Refining a Minibinder Against a DNA-Repair Methyltransferase

The target is methylated-DNA–protein-cysteine methyltransferase, a DNA-repair protein that removes alkyl groups from damaged guanine by transferring them to one of its own cysteines.

Target sequence: MKHSGGRSSARSAVGTIRHGTGTSPLGPILVGVSEQGICGLFVLLDGSALHALGRLHRHYPGAELVEDQATVAALLPRVTDFLYGKDDCRDLPIDMTSGTPFQRRVWESLRNIPRGETRTYGEVAEAIGHPRAARAVGAACGINPVSLLVPCHRVVASGGSLGGYGWGLERKQALLDLERE

The site combines helix residues H51, R55, R58, F102, Q103, Y121 and much of the stretch from A134 to I143 with loop residues that include H130, R132, A133 and most of the segment from S161 to G166. Its arginines make it largely positive, and small alanines and glycines lie among a few aromatic rings. Every structure and every effect on binding described here was computed by a model, not measured at the bench.

The binder is a helical miniprotein of 72 residues. At each step the substitutions were made together on the working design, which was replaced only if the variant was predicted to bind better.

Starting sequence: EFLADEEFDKFFAFLRKNLKDKKDKERLEKIKKAFISARFDDKELQELEDLVKKNGIGDSEKFERYKEKFGF

Structure prediction before any mutation:
């Protein structure tokens, strides 16, 4: 009864993450799902899942990673519909427990940015009550574990540049162009 | 709000102070530039954590306070 289960540290509460790969309009992706919801979505750079699995492990170092293509395959149509604006996926549970309280506030705020709109890093900082924390917002965006569905691509720099994006600025621009259609 | 610019400068000054190796200081400068330009992602975070571990900074209460404030 007084075993270690209730004394696990933060970020170790996720026990099992089911993961798989699939295609998307922007290329192959890896998706991870925990008991709390979608906990990872990563582009497969050079077609390899190894980098994406490494990122998943980084966010959830205590979790058991289990391949489950059927679970992921069931989610892929929702990701595709999100990209084409047919589904905003607001009802999909997203597991943000890998994040600090600040990171979670940023990621939750990003989900409120409508398709076809952008915000600057400073505007996001203001929206979450930390108006002078734009650089910290940028860092939180850069380590977003659930690409696309937590839409960090919709956050841009105020000086006319895109800022950063985990799988490249060409994809960020393409995604923004797609969302303006 | 006490903030991002002054705390950012303090954080990177603290890190630089605790590095002896010229190569490590150069790596830190690259990380700092990425942070300023909103290009900081998992790669830079991994490099930062590696620098912190190599130089014995990771158990510092001061590092943990900065880490939490900047959202790492």
């Amino acid at each position: 009864m007084k075993h270690s289960g209730g004394r696990s540290s933060a970020r170790s509460a996720v026990g099992t993450i089911r993961h798989g790969t699939g295609t998307s309009p922007l290329g192959p992706i890896l998706v991870g799902v925990s008991e709390q919801g979608i906990c990872g979505l990563f582009v497969l750079l050079d077609g390899s899942a190894l980098h994406a699995l490494g990122r998943l492990h980084r966010h959830y170092p205590g979790a058991e990673l289990v391949e489950d293509q059927a679970t992921v395959a069931a989610l892929l149509p929702r990701v595709t519909d999100f990209l084409y604006g047919k589904d905003d996926c607001r009802d999909l549970p997203i597991d943000m427990t890998s994040g600090t309280p600040f990171q979670r506030r940023v990621w939750e705020s990003l989900r409120n940015i409508p398709r076809g709109e952008t915000r600057t890093y400073g505007e996001v900082a203001e929206a979450i009550g930390h108006p002078r924390a734009a650089r910290a917002v940028g860092a939180a965006c850069g380590i977003n574990p659930v690409s696309l569905l937590v839409p960090c691509h919709r956050v841009v720099a105020s000086g006319g540049s895109l800022g950063g994006y985990g799988w490249g600025l060409e994809r960020k621009q393409a995604l923004l162009d797609l969302e303006r259609e | 709000e006490f903030l991002a610019d002054e705390e950012f400068d303090k954080f990177f000054a603290f890190l630089r102070k605790n590095l002896k190796d010229k190569k490590d200081k150069e790596r830190l400068e690259k990380i700092k530039k990425a942070f300023i330009s909103a290009r900081f992602d998992d790669k830079e975070l991994q490099e930062l954590e590696d620098l912190v571990k190599k130089n014995g900074i990771g158990d510092s209460e001061k590092f943990e306070r900065y880490k939490e404030k900047f959202g790492f």

The first step tested E1Q/L3A/F40Y/E49R. In the binder's N-terminal loop, E1 and L3 made slight contact with the target's R132. F40, in the loop between helices 2 and 3, packed against the target's A139, and E49, on helix 3, formed a salt bridge with the target's R58. The predicted affinity showed a large loss, and the starting design remained the working design. The model gave no dependable placement of the variant, so its new contacts cannot be described. E49R would set positive charge against positive, a plausible cost, but the four changes were not separated.

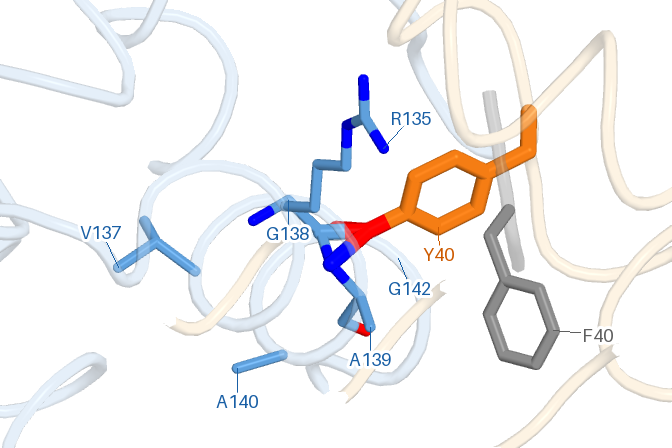
Close-up of F40Y, with the old side chain gray, the new one orange, and the target's residues, among them R135, G138 and A139, blue. The close-ups each come from a single predicted structure, whose polar contacts are dashed; a bond that most other predictions lack is treated as absent in the text.

The second step tested F2T/S37T/L45P. The binder's F2 had no lasting contact, S37 on helix 2 lightly touched the target's G163, and L45 on helix 3 packed against the target's I143. The variant's affinity for the target was estimated to be much lower than that of the working design, which was kept. Again no reliable complex emerged. Proline tends to disrupt helices, so L45P may have played a part, though its share is unknown.

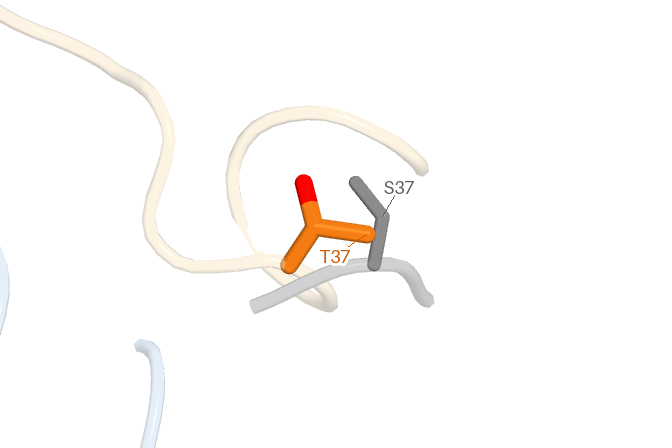
Close-up of S37T, where no target residue is near enough to be drawn.

Next came E1Y/F40L. E1 still lightly touched the target's R132, and F40 lay against the target's A139. The predicted outcome was a large loss of affinity, and neither substitution was kept. The modelled pose was too uncertain to read. Leucine is greasy like phenylalanine but lacks its aromatic ring, which may matter at position 40; the change at E1 clouds that inference.

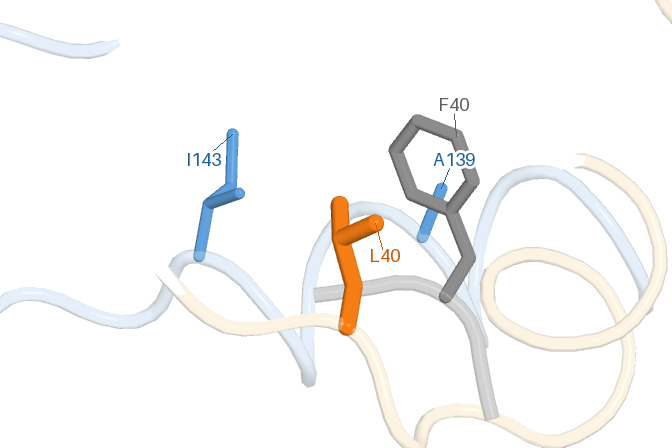
Close-up of F40L beside the target's A139 and I143.

The fourth step combined E1R/I36T/F40L/D41P. Besides E1 near the target's R132 and F40 on A139, it altered I36, on helix 2, which packed against the target's R135, and D41, in the following loop, which packed against G142. The variant's grip on the target was predicted to loosen greatly, so the working design stood. No trustworthy interface was modelled. E1R would bring positive charge toward R132, one possible cost among four.

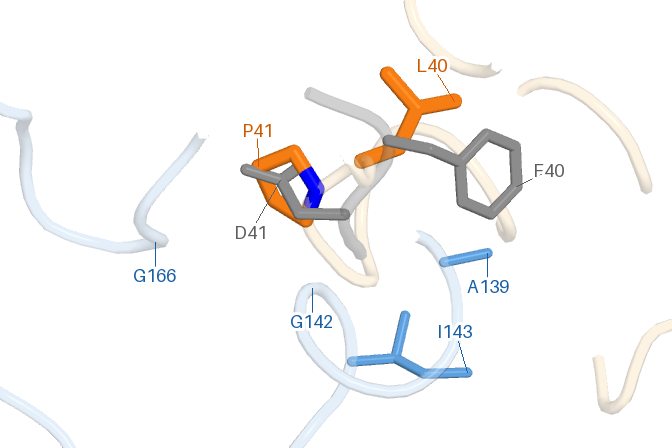
Close-up of F40L and D41P near the target's A139, G142, I143 and G166, with the variant laid onto the earlier design's pose.

The fifth step tested A38G/R39D in the same binder loop. A38 packed against the target's Y121 and shared a backbone-to-backbone hydrogen bond with G164, while R39 lightly touched G163, G164 and L169. A large loss of affinity was predicted, and the pair was dropped. With the variant's position unresolved, the contacts do not show which change was costly.

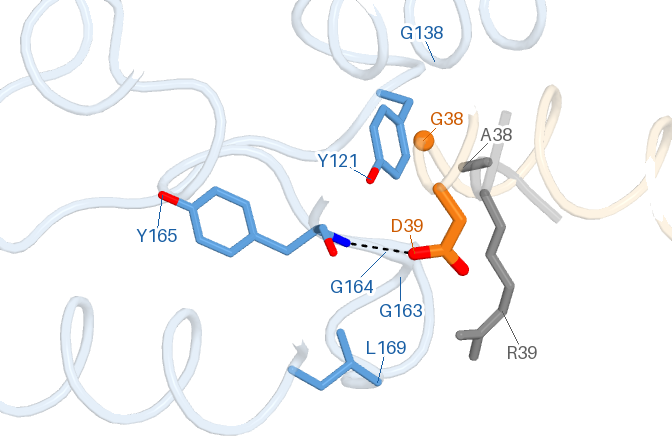
Close-up of A38G and R39D near the target's Y121, G163, G164 and L169.

The sixth step tested D41E/D42N/L45F/F72Y. D41 packed against the target's G142. D42, at the start of helix 3, packed against R55 and R58 and formed a salt bridge with R55. L45 sat on I143, and F72, at the C-terminus, lightly touched Q103. The variant's affinity was estimated to be far lower than that of the working design, which was retained. The model did not settle on a pose. D42N removes the negative charge that had paired with R55, a likely but unisolated handicap.

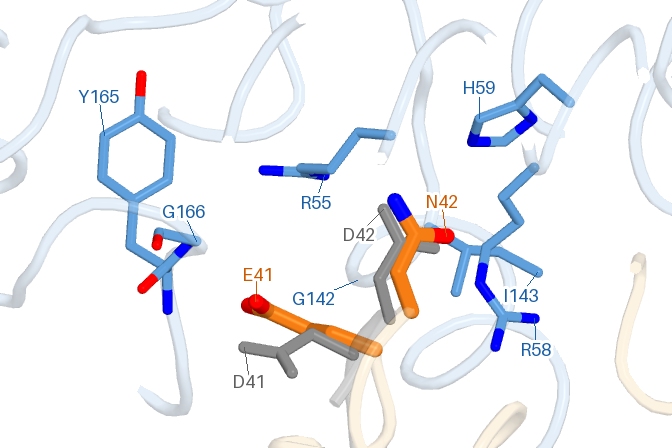
Close-up of D41E and D42N near the target's R55, R58, G142 and Y165, with the variant laid onto the earlier design's pose.

The seventh step tested L3Y/A4E/S37L. L3 and A4 each made slight contact with the target's R132, and S37 with G163. The predicted outcome was a loss of affinity, plain rather than large, and the working design was unchanged. The new contacts could not be resolved, and the light old ones do not explain the result.

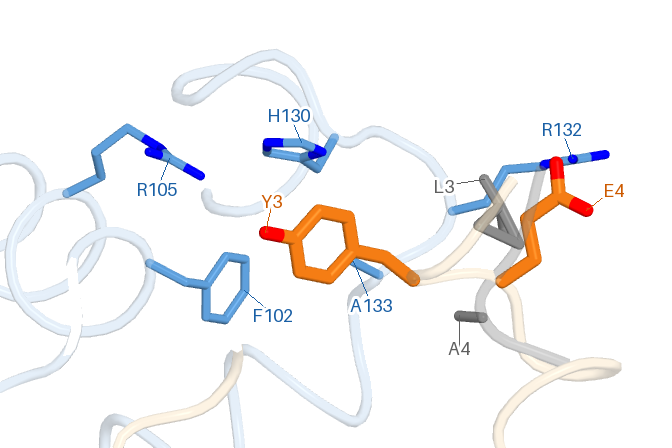
Close-up of L3Y and A4E near the target's F102, H130, R132 and A133, with the variant laid onto the earlier design's pose.

The eighth step tested L3M/A4T, at two positions that both lightly touched the target's R132. The variant's grip was predicted neither to tighten nor to loosen appreciably, and the substitutions were not adopted. M3 now lightly touched the target's A133 and A136, and T4 touched R132 and A133. Elsewhere, the binder's F2 packed against F102 and H130 and its D9 formed a salt bridge with R135, but D42 no longer packed against R55. These gains and losses may have roughly balanced.

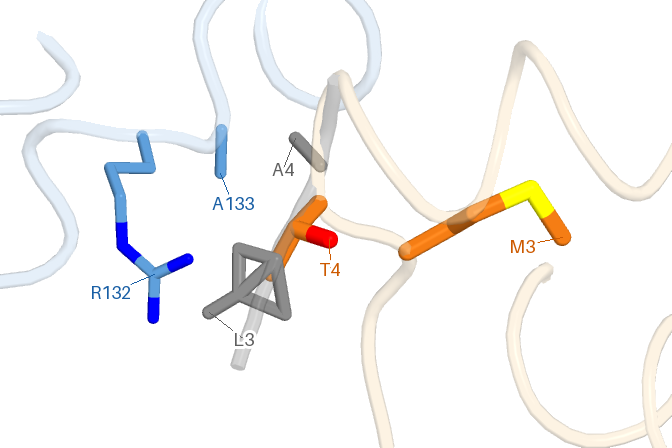
Close-up of L3M and A4T near the target's R132 and A133, with the old binder laid onto the new pose.

The ninth step tested E1S/L3K/Q46E/G71H. E1 and L3 lightly touched the target's R132. Q46, on helix 3, packed against R58 and hydrogen-bonded to it, and the backbone of G71, near the C-terminus, hydrogen-bonded to Q103. A large loss of affinity was predicted, and the working design stayed in place. Its complex could not be modelled with confidence. L3K would add positive charge near R132, whereas Q46E would offer negative charge to R58, so charge alone does not account for the result.

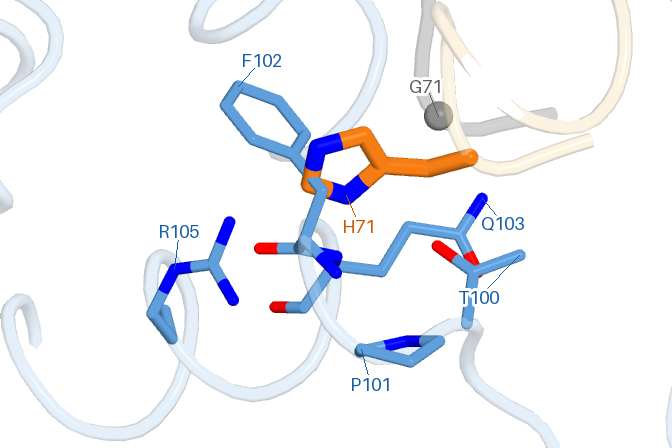
Close-up of G71H near the target's T100, F102, Q103 and R105, with the variant laid onto the earlier design's pose.

The tenth step tested F2Y/I36D. F2 had no steady contact in the working design, and I36 packed against the target's R135. The variant's affinity was estimated to be far higher than that of the working design, and both substitutions were carried forward. D36 still packed against R135 and now formed a salt bridge with it. The binder's D9 also formed a salt bridge with R135, the backbone of D5 hydrogen-bonded to R135, and L3 packed against H130; G71's bond to Q103 was lost. Y2 made no steady contact. An acid opposite an arginine is a likely reason for the gain, though the two changes were not tested apart.

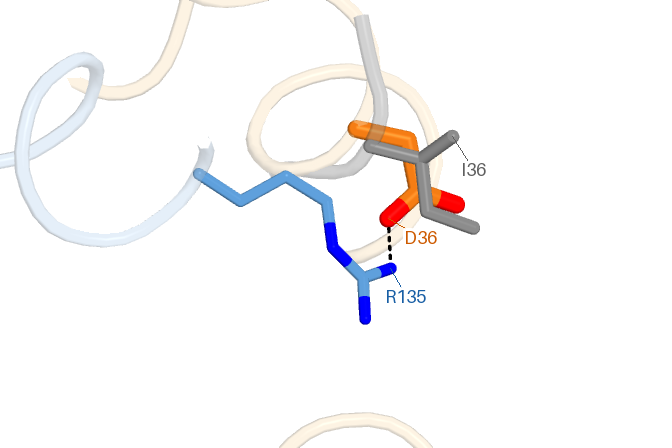
Close-up of I36D beside the target's R135.

The eleventh step tested A38G/E68K on this new working design. A38 packed against the target's Y121, and E68, on helix 4, lightly touched R7 and T100. The predicted outcome was a large loss of affinity, and neither change was kept. G38 made only slight contact with G164 and Y165, and K68 had no steady contact. F8 now packed against R135 and G71's backbone hydrogen-bonded to T100, but L3 left H130, and D5 and D9 both lost salt bridges with R135. Losing those charge pairs probably weighed most.

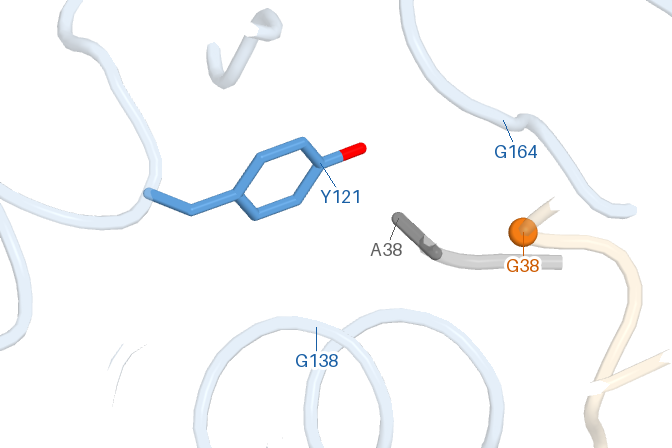
Close-up of A38G near the target's Y121, G138 and G164.

The twelfth step tested F35M/D42P. F35, on helix 2, packed against the target's R135 and A139. D42 formed salt bridges with R55 and R58 and hydrogen-bonded to H59. The variant's grip was predicted to loosen greatly, and the working design was kept. The binder shifted on the target: M35 only lightly touched R135, and P42 packed against R55 and G166. Y2 gained packing on F102 and H130, and F8 on R135, while L3 left F102 and H130 and D36 no longer packed against R135. Proline cannot supply the charge that D42 had offered the arginines, a likely part of the loss.

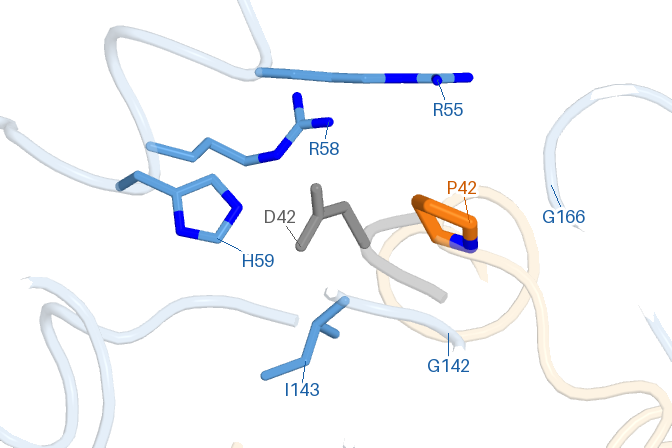
Close-up of D42P near the target's R55, R58, H59 and G166.

The thirteenth step tested A4T/S37N/A38G/F70L. A4 packed against the target's R132, S37 lightly touched G163 and G164, and A38 packed against Y121. F70, on helix 4, packed against F102 and A136, and its backbone hydrogen-bonded to Q103. A gain in affinity was predicted, and all four substitutions were carried forward. In a shifted pose, N37 hydrogen-bonded to S161 and the backbone of G38 to Y121, while T4 and L70 made only slight contact with R132 and A139. E1 packed against F102 and hydrogen-bonded to its backbone, and Y2 also packed there; L3 left F102 and H130, and F35 left R135. The new polar contacts may have outweighed the lost packing, but no single change can be credited.

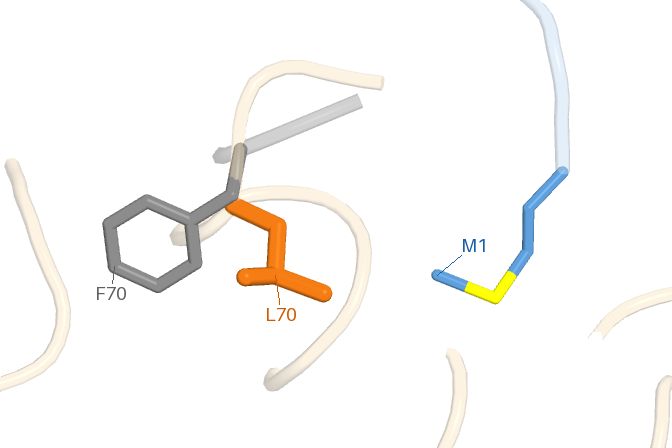
Close-up of F70L with the target's M1, the old binder laid onto the new pose.

The fourteenth step tested K32Y/F40Y. K32, on helix 2, sat near the like-charged R135 of the target, and F40 packed against R135, G138 and A139. The variant's affinity was estimated to be far lower than that of the working design, and both changes were discarded. Y32 lightly touched R135. Y40 stayed on G138 and A139 and hydrogen-bonded to the backbone of R135, while E1 lost its packing on F102. The contacts do not explain so large a loss.

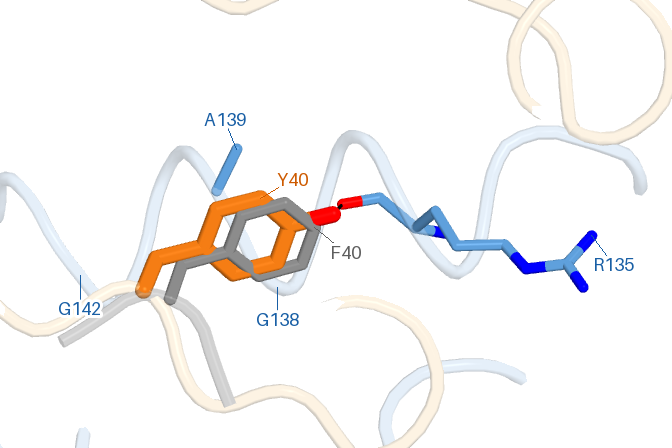
Close-up of F40Y near the target's R135, G138, A139 and G142.

The fifteenth step tested E64L/E68K on helix 4. E64 had no steady contact, and E68 only lightly touched the target's R7. The predicted outcome was a gain in affinity, and both substitutions were carried forward. Neither L64 nor K68 made a steady contact, so the interface offers no explanation.

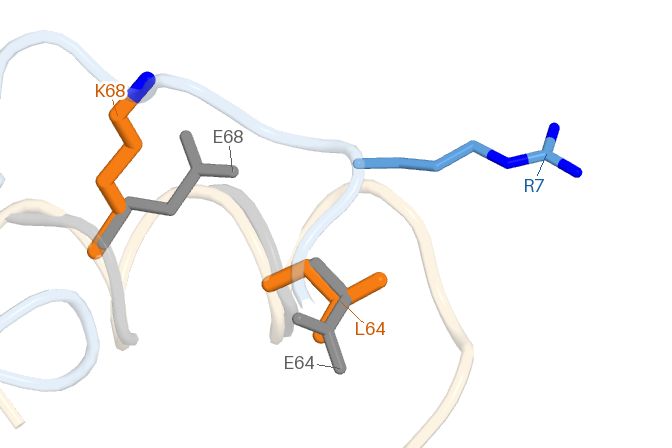
Close-up of E64L and E68K near the target's R7.

The sixteenth step tested R39D/D42P/S60D. R39 packed against the target's G163 and G164, D42 lightly touched R55, and S60, in a loop, had no steady contact. The variant's grip was predicted to loosen, and the working design remained. D39 packed against G164 alone, and P42 and D60 made no steady contact. The binder's D41 also lost its packing on G164 and Y165 and its hydrogen bond to the backbone of Y165. That loss of polar and packing contact fits the prediction.

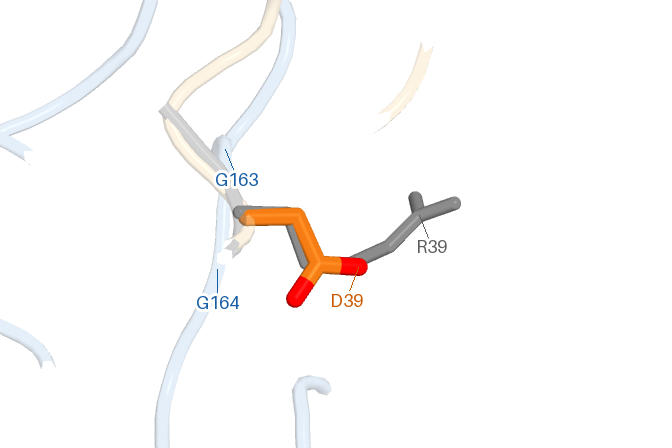
Close-up of R39D near the target's G163 and G164.

The seventeenth step tested R39F/L70M. R39 again packed against the target's G163 and G164, and L70 lightly touched A139. A large loss of affinity was predicted, and neither change was kept. F39 packed against G163, G164 and L169, and M70 lightly touched Q103 and A139. G38 gained a backbone-to-backbone hydrogen bond with G164 but lost its backbone bond to Y121, N37 lost its hydrogen bond to S161, and D5 no longer packed against R135. Added greasy contact probably did not repay those losses.

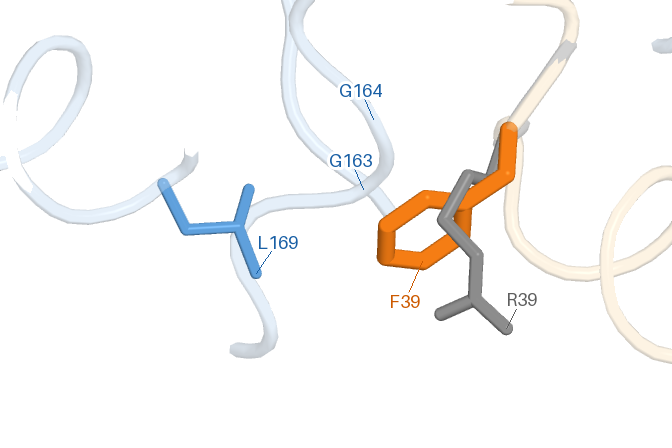
Close-up of R39F near the target's G163, G164 and L169.

The eighteenth step tested L3M/E6K/F72L. L3 lightly touched the target's A133 and A136, while E6, on helix 1, and F72 had no steady contact. The variant's affinity was estimated to be higher than that of the working design, and all three substitutions were carried forward. M3 kept the same light contacts, K6 made none, and L72 lightly touched A139. L70 now packed against A139, and G71's backbone hydrogen-bonded to Q103, while Y2 left A136. Firmer contact by the binder's C-terminal end may have helped.

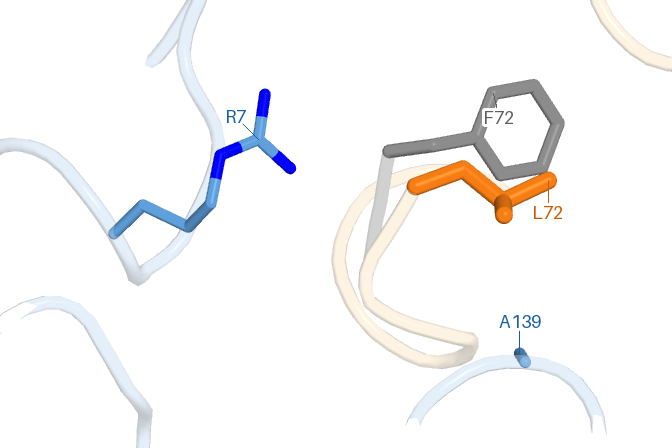
Close-up of F72L near the target's R7 and A139.

The design from this last step is the best overall, with a predicted affinity far above that of the starting design.

Final sequence: EYMTDKEFDKFFAFLRKNLKDKKDKERLEKIKKAFDNGRFDDKELQELEDLVKKNGIGDSEKFLRYKKKLGL

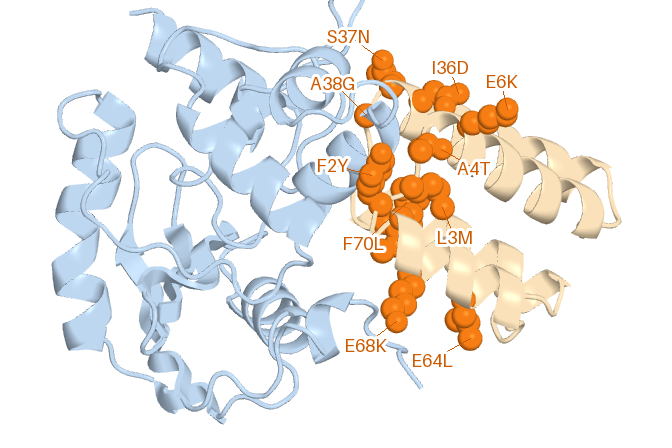
The whole final complex, with the target pale blue, the binder pale orange, and the side chains that differ from the start shown as orange spheres.

What the predictions favor, above all, is negative charge facing the target's arginines. In the final model, D5 and D36 form salt bridges with R135, and D42 forms one with R55 and hydrogen-bonds to H51. Position 36 gives the clearest contrast: aspartate came with a large predicted gain, threonine with a loss, each in company. At position 42, asparagine once and proline twice accompanied losses, so the acid looks worth keeping. D41, which reaches G164 and Y165, also seems best left alone, since glutamate and proline there both came with losses.

Position 40 favors phenylalanine, which packs against R135, G138 and A139; tyrosine and leucine each accompanied two large losses, though never alone. Near S161, a small polar side chain able to hydrogen-bond, such as N37, appears suitable. Glycine at 38 depended on its companions, losing twice before it was kept. R39 is a caution against applying the charge rule everywhere, because aspartate and phenylalanine both fared worse there. Toward the C-terminus, L70 offers modest greasy packing to A136 and A139, and the backbone of G71 bonds to Q103. At the other end, Y2 packs against F102, H130 and A133 and hydrogen-bonds to H130.

The changes to avoid are added positive charge facing R55, R58 or R132, loss of the acids that pair with arginines, and proline at positions 41, 42 or 45. Most of these substitutions were tested in groups, so these are leanings to test one at a time rather than settled rules.